Side chain changes in a minibinder against a putative pre-16S rRNA nuclease

The target is a bacterial putative pre-16S rRNA nuclease.

Target sequence: MKDRILSLDVGNKYIGIAVSDQLRITAQGVTTLIRKNLDEDLLSIKNLVEEYDAKEIVIGLPKNMNGTIGIQGNKTINFGNYLNKRLDCEIIYWDERLTSKLAENLLIEANVRREKRKNIIDKLAAQAILQSYIDSL

Starting binder sequence: MEESDVYEFYEVAKRFRESSPELAAEAFSYYIDYRALFRKRKERPGDPELERLMEEHYAEFRRFKRRINQ

Predicted starting complex, target first:
């Protein structure tokens, strides 16, 4: 049995959360957190880390089409640094571009307003991020 | 469970994509998992822990299919 891995899809209003199985083969969407402030966000994530006994947190890193880090990517890194200083977990950043395609395809096919579907997409995106990371191991 | 079952998961996701994005997302999450499990089985043929995990995921999908066909 291996330690579980937690993944985060960090947005402005929501954080999508997924977790690996104990064989590290599949990823399961867990929940979508509604962001409040850094301290409350930290507490929510800390509780999930403890619940799943996770030692690693994978954070999706949005990048521009040319591979550079933009405003959202910098916000994500700042958030990951905040967690790294306060949690006993290894923080791993993972390219979100493949994950974004899956979420975009679902949104387009569902023909739904972006706001109404954001929390569904965030959780599925967190699952896809984690699955991509697991597949790389 | 067979590789052709992958299309079953995907077809269910397409069925609900307009009417219930929540159900479509659930079906697509099974699709992601099944793809990962099948790739791993090619790497570890006959692994009993992997086969048990695959059966668990497929059983969950079968229960999901029954739920959506009520």
């Amino acid at each position: 049995m291996k330690d579980r891995i937690l993944s985060l899809d960090v947005g402005n209003k929501y954080i999508g959360i997924a977790v690996s199985d104990q064989l590290r083969i599949t990823a399961q969407g867990v929940t979508t957190l509604i962001r409040k402030n850094l301290d409350e966000d930290l507490l929510s994530i800390k509780n999930l880390v403890e619940e799943y006994d996770a030692k690693e947190i994978v954070i999706g890193l949005p990048k521009n089409m040319n591979g550079t880090i933009g405003i959202q990517g910098n916000k994500t890194i700042n958030f990951g640094n905040y967690l790294n200083k306060r949690l006993d977990c290894e923080i791993i950043y993972w390219d979100e571009r493949l994950t974004s395609k899956l979420a975009e395809n679902l949104l387009i096919e569902a023909n739904v307003r972006r706001e109404k579907r954001k929390n569904i997409i965030d959780k599925l995106a967190a699952q896809a991020i984690l699955q991509s990371y697991i597949d790389s191991l | 469970m067979e590789e052709s079952d992958v299309y079953e998961f995907y077809e269910v996701a397409k069925r609900f994509r307009e009417s219930s994005p929540e159900l479509a997302a659930e079906a697509f999450s099974y699709y992601i998992d099944y793809r990962a499990l099948f790739r791993k089985r090619k790497e570890r043929p006959g692994d009993p822990e992997l086969e048990r995990l695959m059966e668990e995921h497929y059983a969950e999908f079968r229960r999901f299919k029954r739920r959506i066909n009520q």

Every structure here is a computed model, and every binding outcome is a prediction drawn from those models rather than a measurement.

1. Upon P21E+H57A, the complex is predicted to form less readily than with the starting design. Binder Glu21 gains a salt bridge to target Arg113, while Ala57 gives up the histidine's contact with target Thr26. Either change could be responsible, and neither is kept.

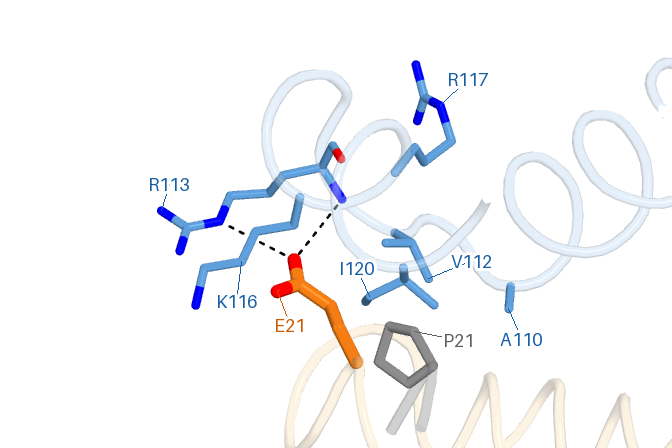
P21E near target Val112, Arg113 and Ile120, with the old side chain gray, the new one orange and target residues blue. The close-ups each come from a single predicted structure, whose polar contacts are dashed; the text counts only contacts that most of the models share.

2. The next mutant, E18R+F28M, is a tighter predicted binder than the starting design. Binder Glu18 only grazes target Ala110, whereas Arg18 forms a salt bridge with target Glu109 and a backbone hydrogen bond to target Arg113, despite the arginines' like charges. Where Phe28 rests on target Leu124, Met28 also reaches Leu102, Ala103 and Leu106, suggesting that a flexible chain suits this hydrophobic patch. Binder Tyr10 now meets target Leu102 as well. The changes share the credit and are carried forward.

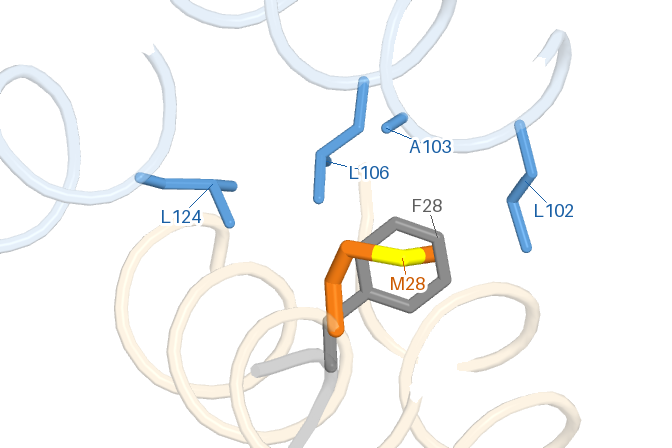
F28M among target Leu102, Ala103, Leu106 and Leu124.

3. With I32M+D33K applied, predicted binding is roughly maintained. Binder Met32 keeps the isoleucine's contact with target Ala128 and trades Gln131 for Leu124 and Gln127. Lys33, like the aspartate, touches target Thr26 and hydrogen bonds to Gln28. The rearrangement brings no net benefit and is set aside.

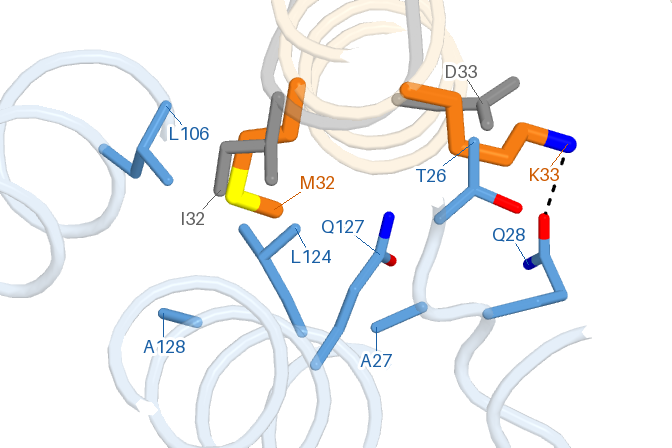
I32M+D33K beside target Thr26, Gln28, Leu124, Gln127 and Ala128.

4. For M28A+H57N, binding is expected to fall sharply below that of the best design so far. Binder Ala28 retains only Leu124 of the target's hydrophobic patch, and Asn57 loses the contact with target Thr26. Lost packing is a plausible cause, but the pair does not show which position matters more.

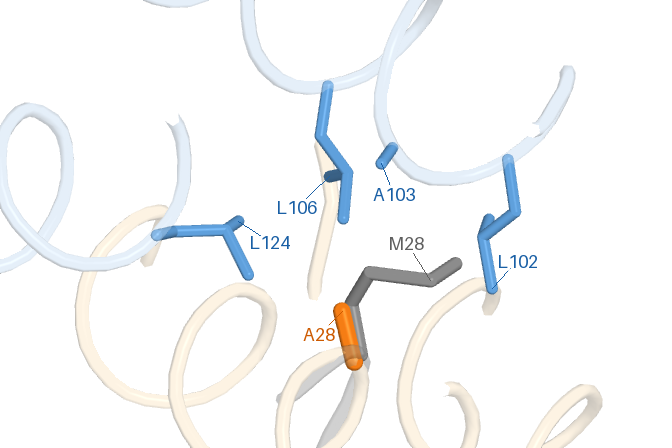
M28A facing target Leu102, Ala103, Leu106 and Leu124.

5. Should the binder carry E26K+R39M, its computed affinity will hold about steady. Binder position 26 makes no lasting target contact with either charge, and Met39 abandons the arginine's salt bridge to target Asp135. That bridge appears dispensable here, as solvent-exposed ion pairs often are. The mutant is not adopted.

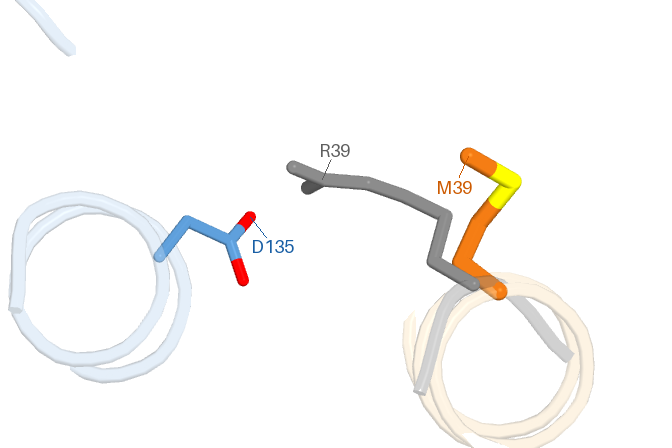
R39M opposite target Asp135.

6. Upon A25Y+M28V, the modelled complex forms less readily. Binder Tyr25 lies against target Leu106, Ala110, Ile120, Ile121 and Leu124, a surface that alanine at most brushes. Val28 loses target Leu102, and binder Arg18 loses its backbone hydrogen bond to target Arg113. The ring may crowd the interface, or the branched valine may suit the helix poorly; added contact alone does not make a better design.

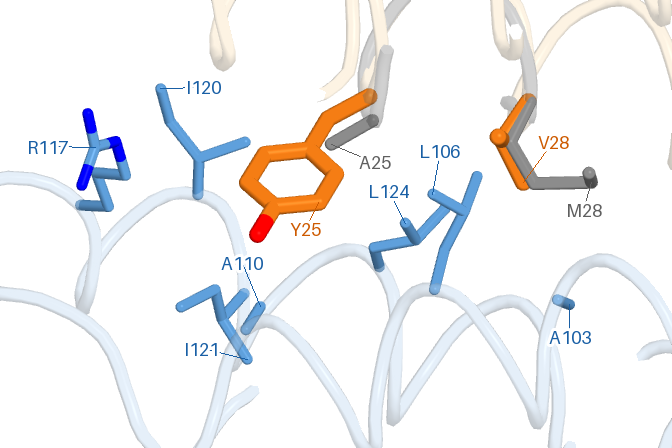
A25Y+M28V against target Ala103, Leu106, Ile120, Ile121 and Leu124.

7. Y10F+E26K gives a looser predicted binder than the best design so far. Binder Phe10 loses the tyrosine's contact with target Leu102, Lys26 stays clear of the target, and Arg18 again loses its backbone hydrogen bond. Since E26K is tolerated in mutant 5, suspicion falls on removal of the tyrosine hydroxyl, although that change is not tested alone.

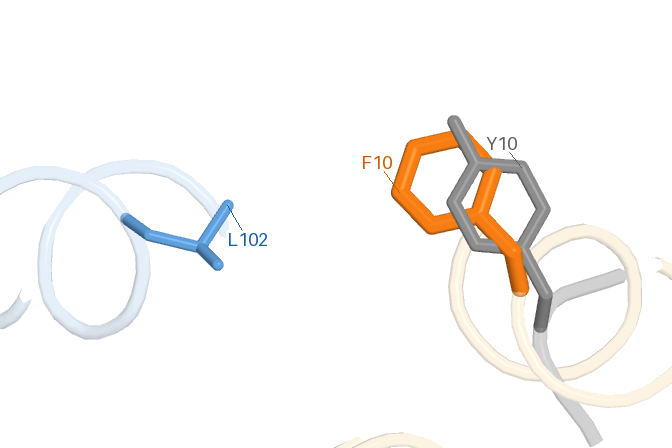
Y10F beside target Leu102.

8. With A25S+D33N applied, binding is predicted to stay about the same. Binder Ser25 remains in only light contact with the target, and Asn33 hydrogen bonds to the backbone of target Ala27 in place of Gln28. Binder Tyr10 leaves target Leu102, and binder Arg18 loses both its salt bridge and its hydrogen bond. The contacts do not explain why these losses cost so little. Neither change is retained.

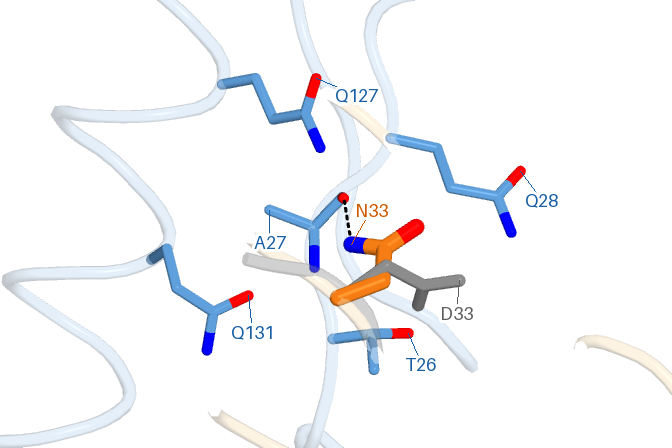
D33N near target Thr26, Ala27 and Gln28.

9. For A36M+H57Y, the expectation is a steep fall in binding. The mutant cannot be placed reliably on the target, so its contacts are unknown. Beforehand, binder Ala36 sits close to target Ile25, Thr26 and Gln131, and binder His57 leans on Thr26. Enlarging both may overfill the space around this target loop.

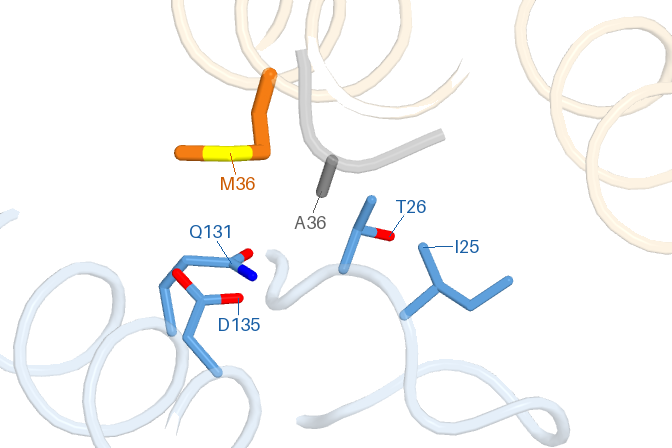
A36M with target Ile25, Thr26, Gln131 and Asp135.

10. Should the binder carry Y31H+D33K, its predicted affinity will rise. Binder Lys33 preserves the contact with target Thr26 and the hydrogen bond to Gln28, and its longer chain also lies along Gln28. Neither tyrosine nor histidine at binder position 31 engages the target steadily, and binder His57 comes away from target Thr26. Because D33K brings no gain alongside I32M in mutant 3, lysine cannot take sole credit. This becomes the best design so far.

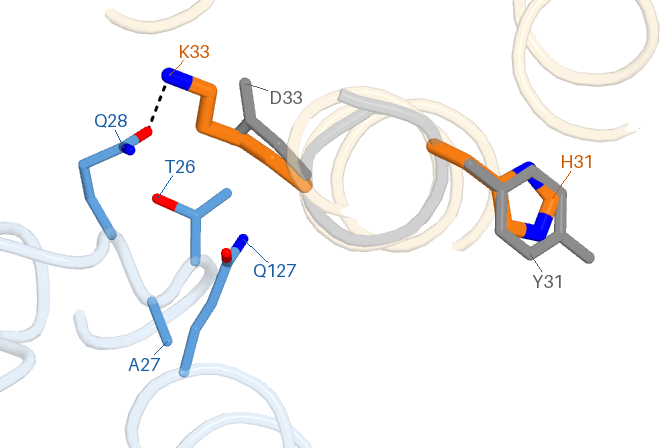
Y31H+D33K with target Thr26, Ala27, Gln28 and Gln127.

11. Upon P21I+I32M, the complex is computed to form about as readily. Binder Pro21 only skirts the target, whereas Ile21 settles against target Leu106, Ala110, Glu115 and Ile121. Met32 keeps target Ala128 and exchanges Gln131 for Gln127. The wider hydrophobic contact yields no evident advantage, and the pair is dropped.

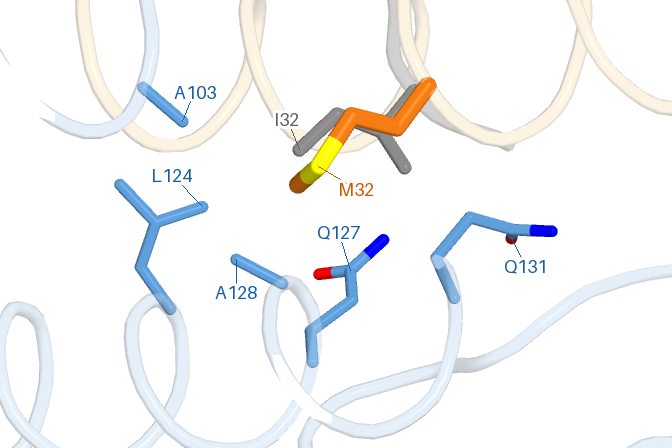
I32M near target Gln127, Ala128 and Gln131.

12. The related mutant P21E+I32M is a looser predicted binder than the best design so far. Binder Glu21 again pairs with target Arg113, while Met32 touches target Leu124, Gln127 and Ala128. Only position 21 differs from mutant 11, so glutamate is less favorable there than isoleucine. Perhaps the salt bridge does not repay the cost of placing a charge beside a partly hydrophobic surface.

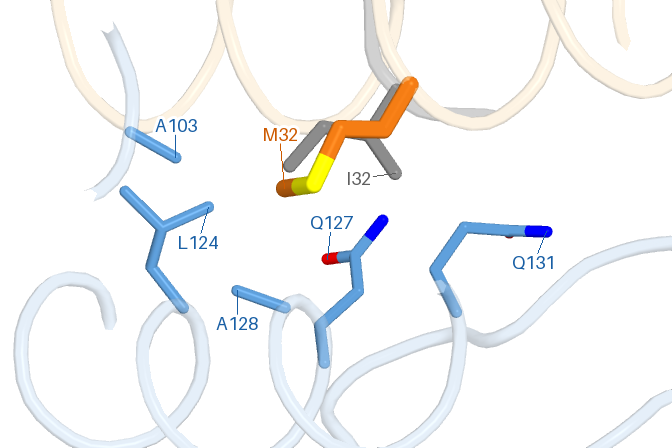
I32M beside target Leu124, Gln127 and Ala128.

13. With L23I+A25V applied, modelled binding is essentially maintained. Binder position 23 has no persistent target contact before or after. Val25 adds target Leu124 to the alanine's contact with Ile120, so there seems to be room for a slightly larger side chain, though no reward. The best design so far stands.

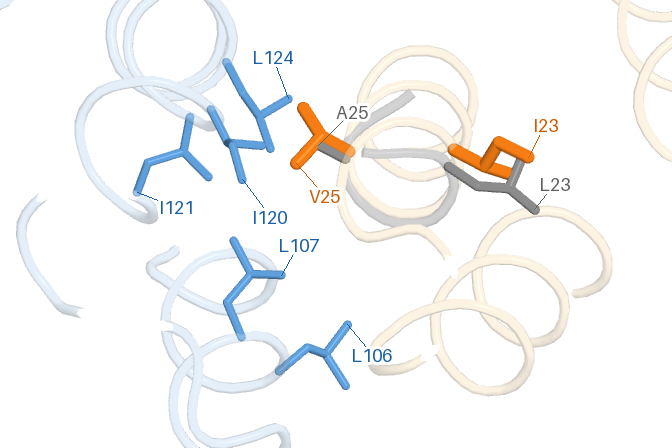
L23I+A25V with target Leu106, Ile120, Ile121 and Leu124.

14. For A24F+R39N, binding is expected to fall. Binder Phe24 presses on target Leu106, which alanine hardly reaches, but binder Met28 loses target Ala103. Asn39 forfeits the salt bridge to target Asp135. As mutant 5 tolerates losing that bridge, likelier causes are disturbance of neighboring packing by the ring or asparagine's weak preference for helices.

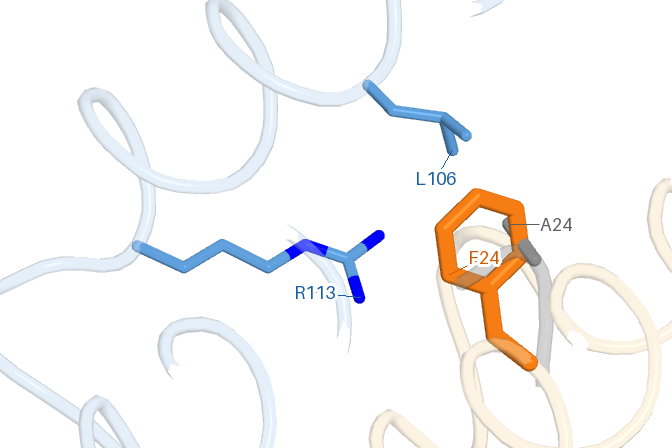
A24F near target Leu106 and Arg113.

15. Should the binder carry Y10Q+M28A, its predicted affinity will hold roughly steady. Binder Gln10 still touches target Leu102, and Ala28 keeps target Leu102 and Leu124 while losing Ala103 and Leu106. New contacts, from binder Ala13 to target Leu102 and binder Ile32 to target Ser100, may compensate. Methionine is thus not essential in this setting, which casts more suspicion on H57N in mutant 4. The pair is not carried forward.

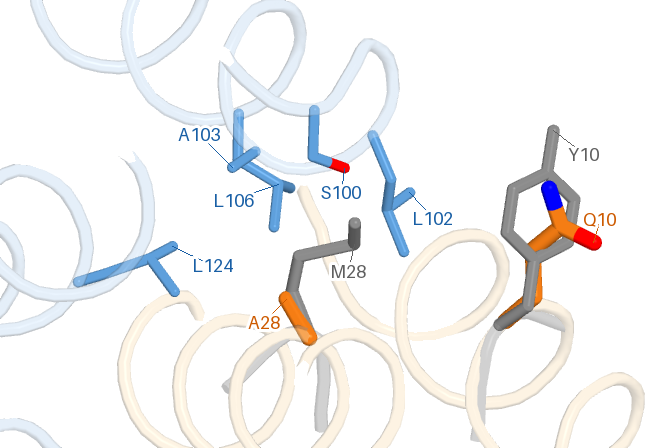
Y10Q+M28A against target Ser100, Leu102, Ala103, Leu106 and Leu124.

16. Upon S29R+K40L, the complex is predicted to form far less readily, and no dependable arrangement of the partners emerges. In the best design so far, binder Ser29 hydrogen bonds to target Gln127 through both backbone and side chain, and binder Lys40 rests on target Ile25. Arginine may be too long for the serine's close approach, although the leucine could also contribute.

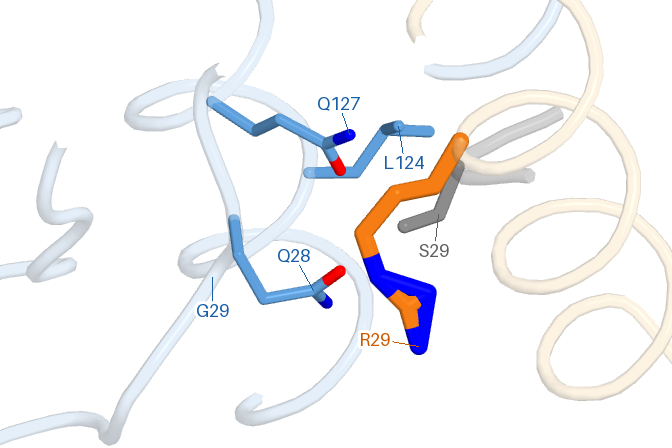
S29R, overlaid on the earlier design's pose, near target Gln28, Gly29, Leu124 and Gln127.

17. M28D+I32F yields a much looser predicted binder, which also shifts on the target. Binder Asp28 holds only target Leu124, while Phe32 spreads onto target Ala103, Leu106 and Gln127 in addition to Ala128 and Gln131. Binder Lys33 loses its hydrogen bond to target Gln28. A carboxylate is probably costly to bury among leucines, and the larger ring may help displace the helix.

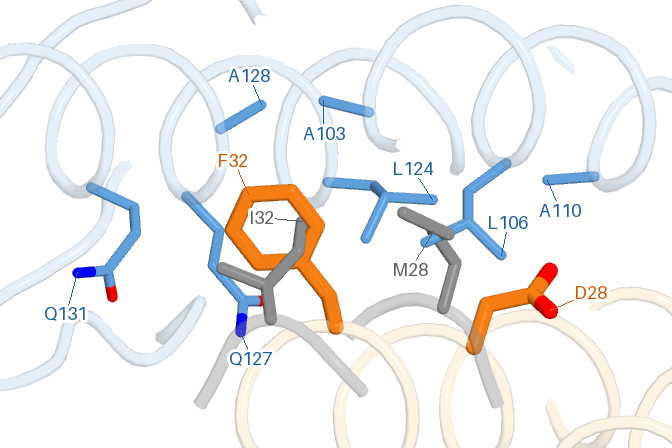
M28D+I32F among target Ala103, Leu106, Leu124, Gln127 and Ala128.

18. With E22G+R52I applied, computed binding is about unchanged. Binder position 22 stays at the fringe of target Ile120, and Ile52 gives up the arginine's faint contact with target Met1. Both positions appear peripheral, and neither change is kept.

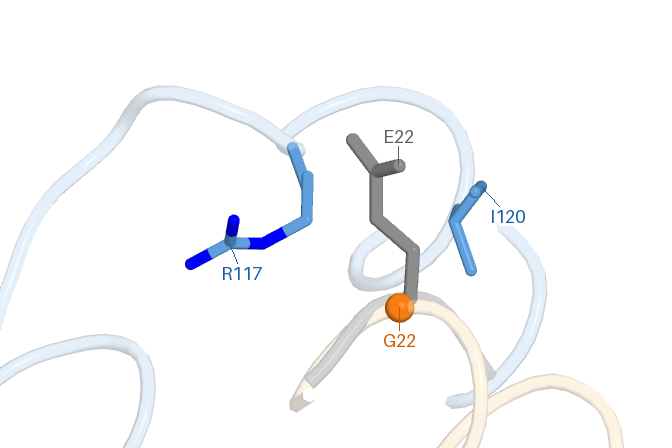
E22G near target Arg117 and Ile120.

19. For R18Q+A36T, binding is expected to fall. Binder Gln18 loses all of the arginine's interactions with target Glu109 and Arg113. Thr36 gains hydrogen bonds to target Gln131 and Asp135 and touches Ile25, which binder Lys40 now releases. Losing the arginine would fit mutant 2, and crowding at position 36 would fit mutant 9, so the cause remains open.

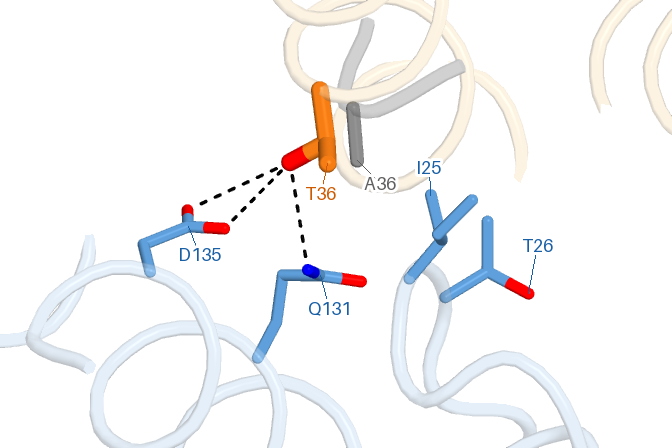
A36T beside target Ile25, Thr26, Gln131 and Asp135.

The best design overall is mutant 10, which carries E18R+F28M+Y31H+D33K. It is predicted to bind far better than the starting design, and its interface is modelled with confidence.

Final binder sequence: MEESDVYEFYEVAKRFRRSSPELAAEAMSYHIKYRALFRKRKERPGDPELERLMEEHYAEFRRFKRRINQ

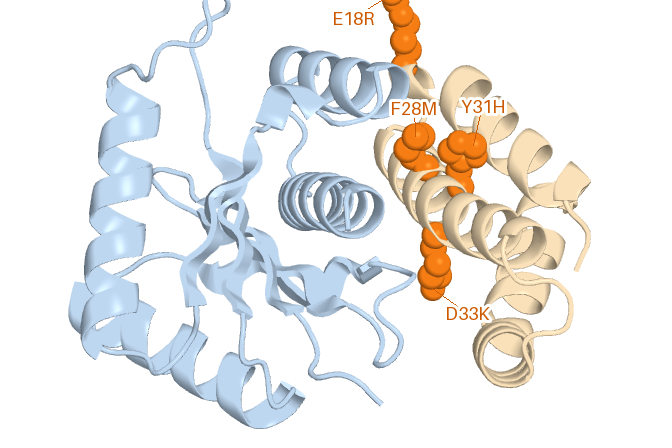
The final complex, with the target pale blue, the binder pale orange and the side chains that differ from the start as orange spheres.

The predictions favor a binder whose second helix carries most of the interface. It offers moderately sized hydrophobic side chains, Met28 to target Leu102, Ala103, Leu106 and Leu124, and Ile32 to target Ala128 and Gln131; methionine is tolerated at 32, as is alanine at 28 alongside Gln10. Small residues are favored at binder positions 24, 25, 29 and 36, with Ser29 hydrogen bonding to target Gln127. The target's stretch from Asp21 to Gln28 is met by binder Lys33, which both packs and hydrogen bonds, and by the aliphatic surfaces of binder Leu37, Lys40, Glu49 and Leu53. On the binder's first helix, Tyr10 covers target Leu102, and the positive charges of Arg17 and Arg18 complement target Glu109.

The predictions disfavor acidic residues at binder positions 21 and 28, and added bulk where the helix approaches the target closely. Every mutant that replaces binder His57 also fares worse, although its contact with target Thr26 is dispensable, so the histidine is best retained. Since the changes come in pairs, most of these preferences are inferences about individual positions.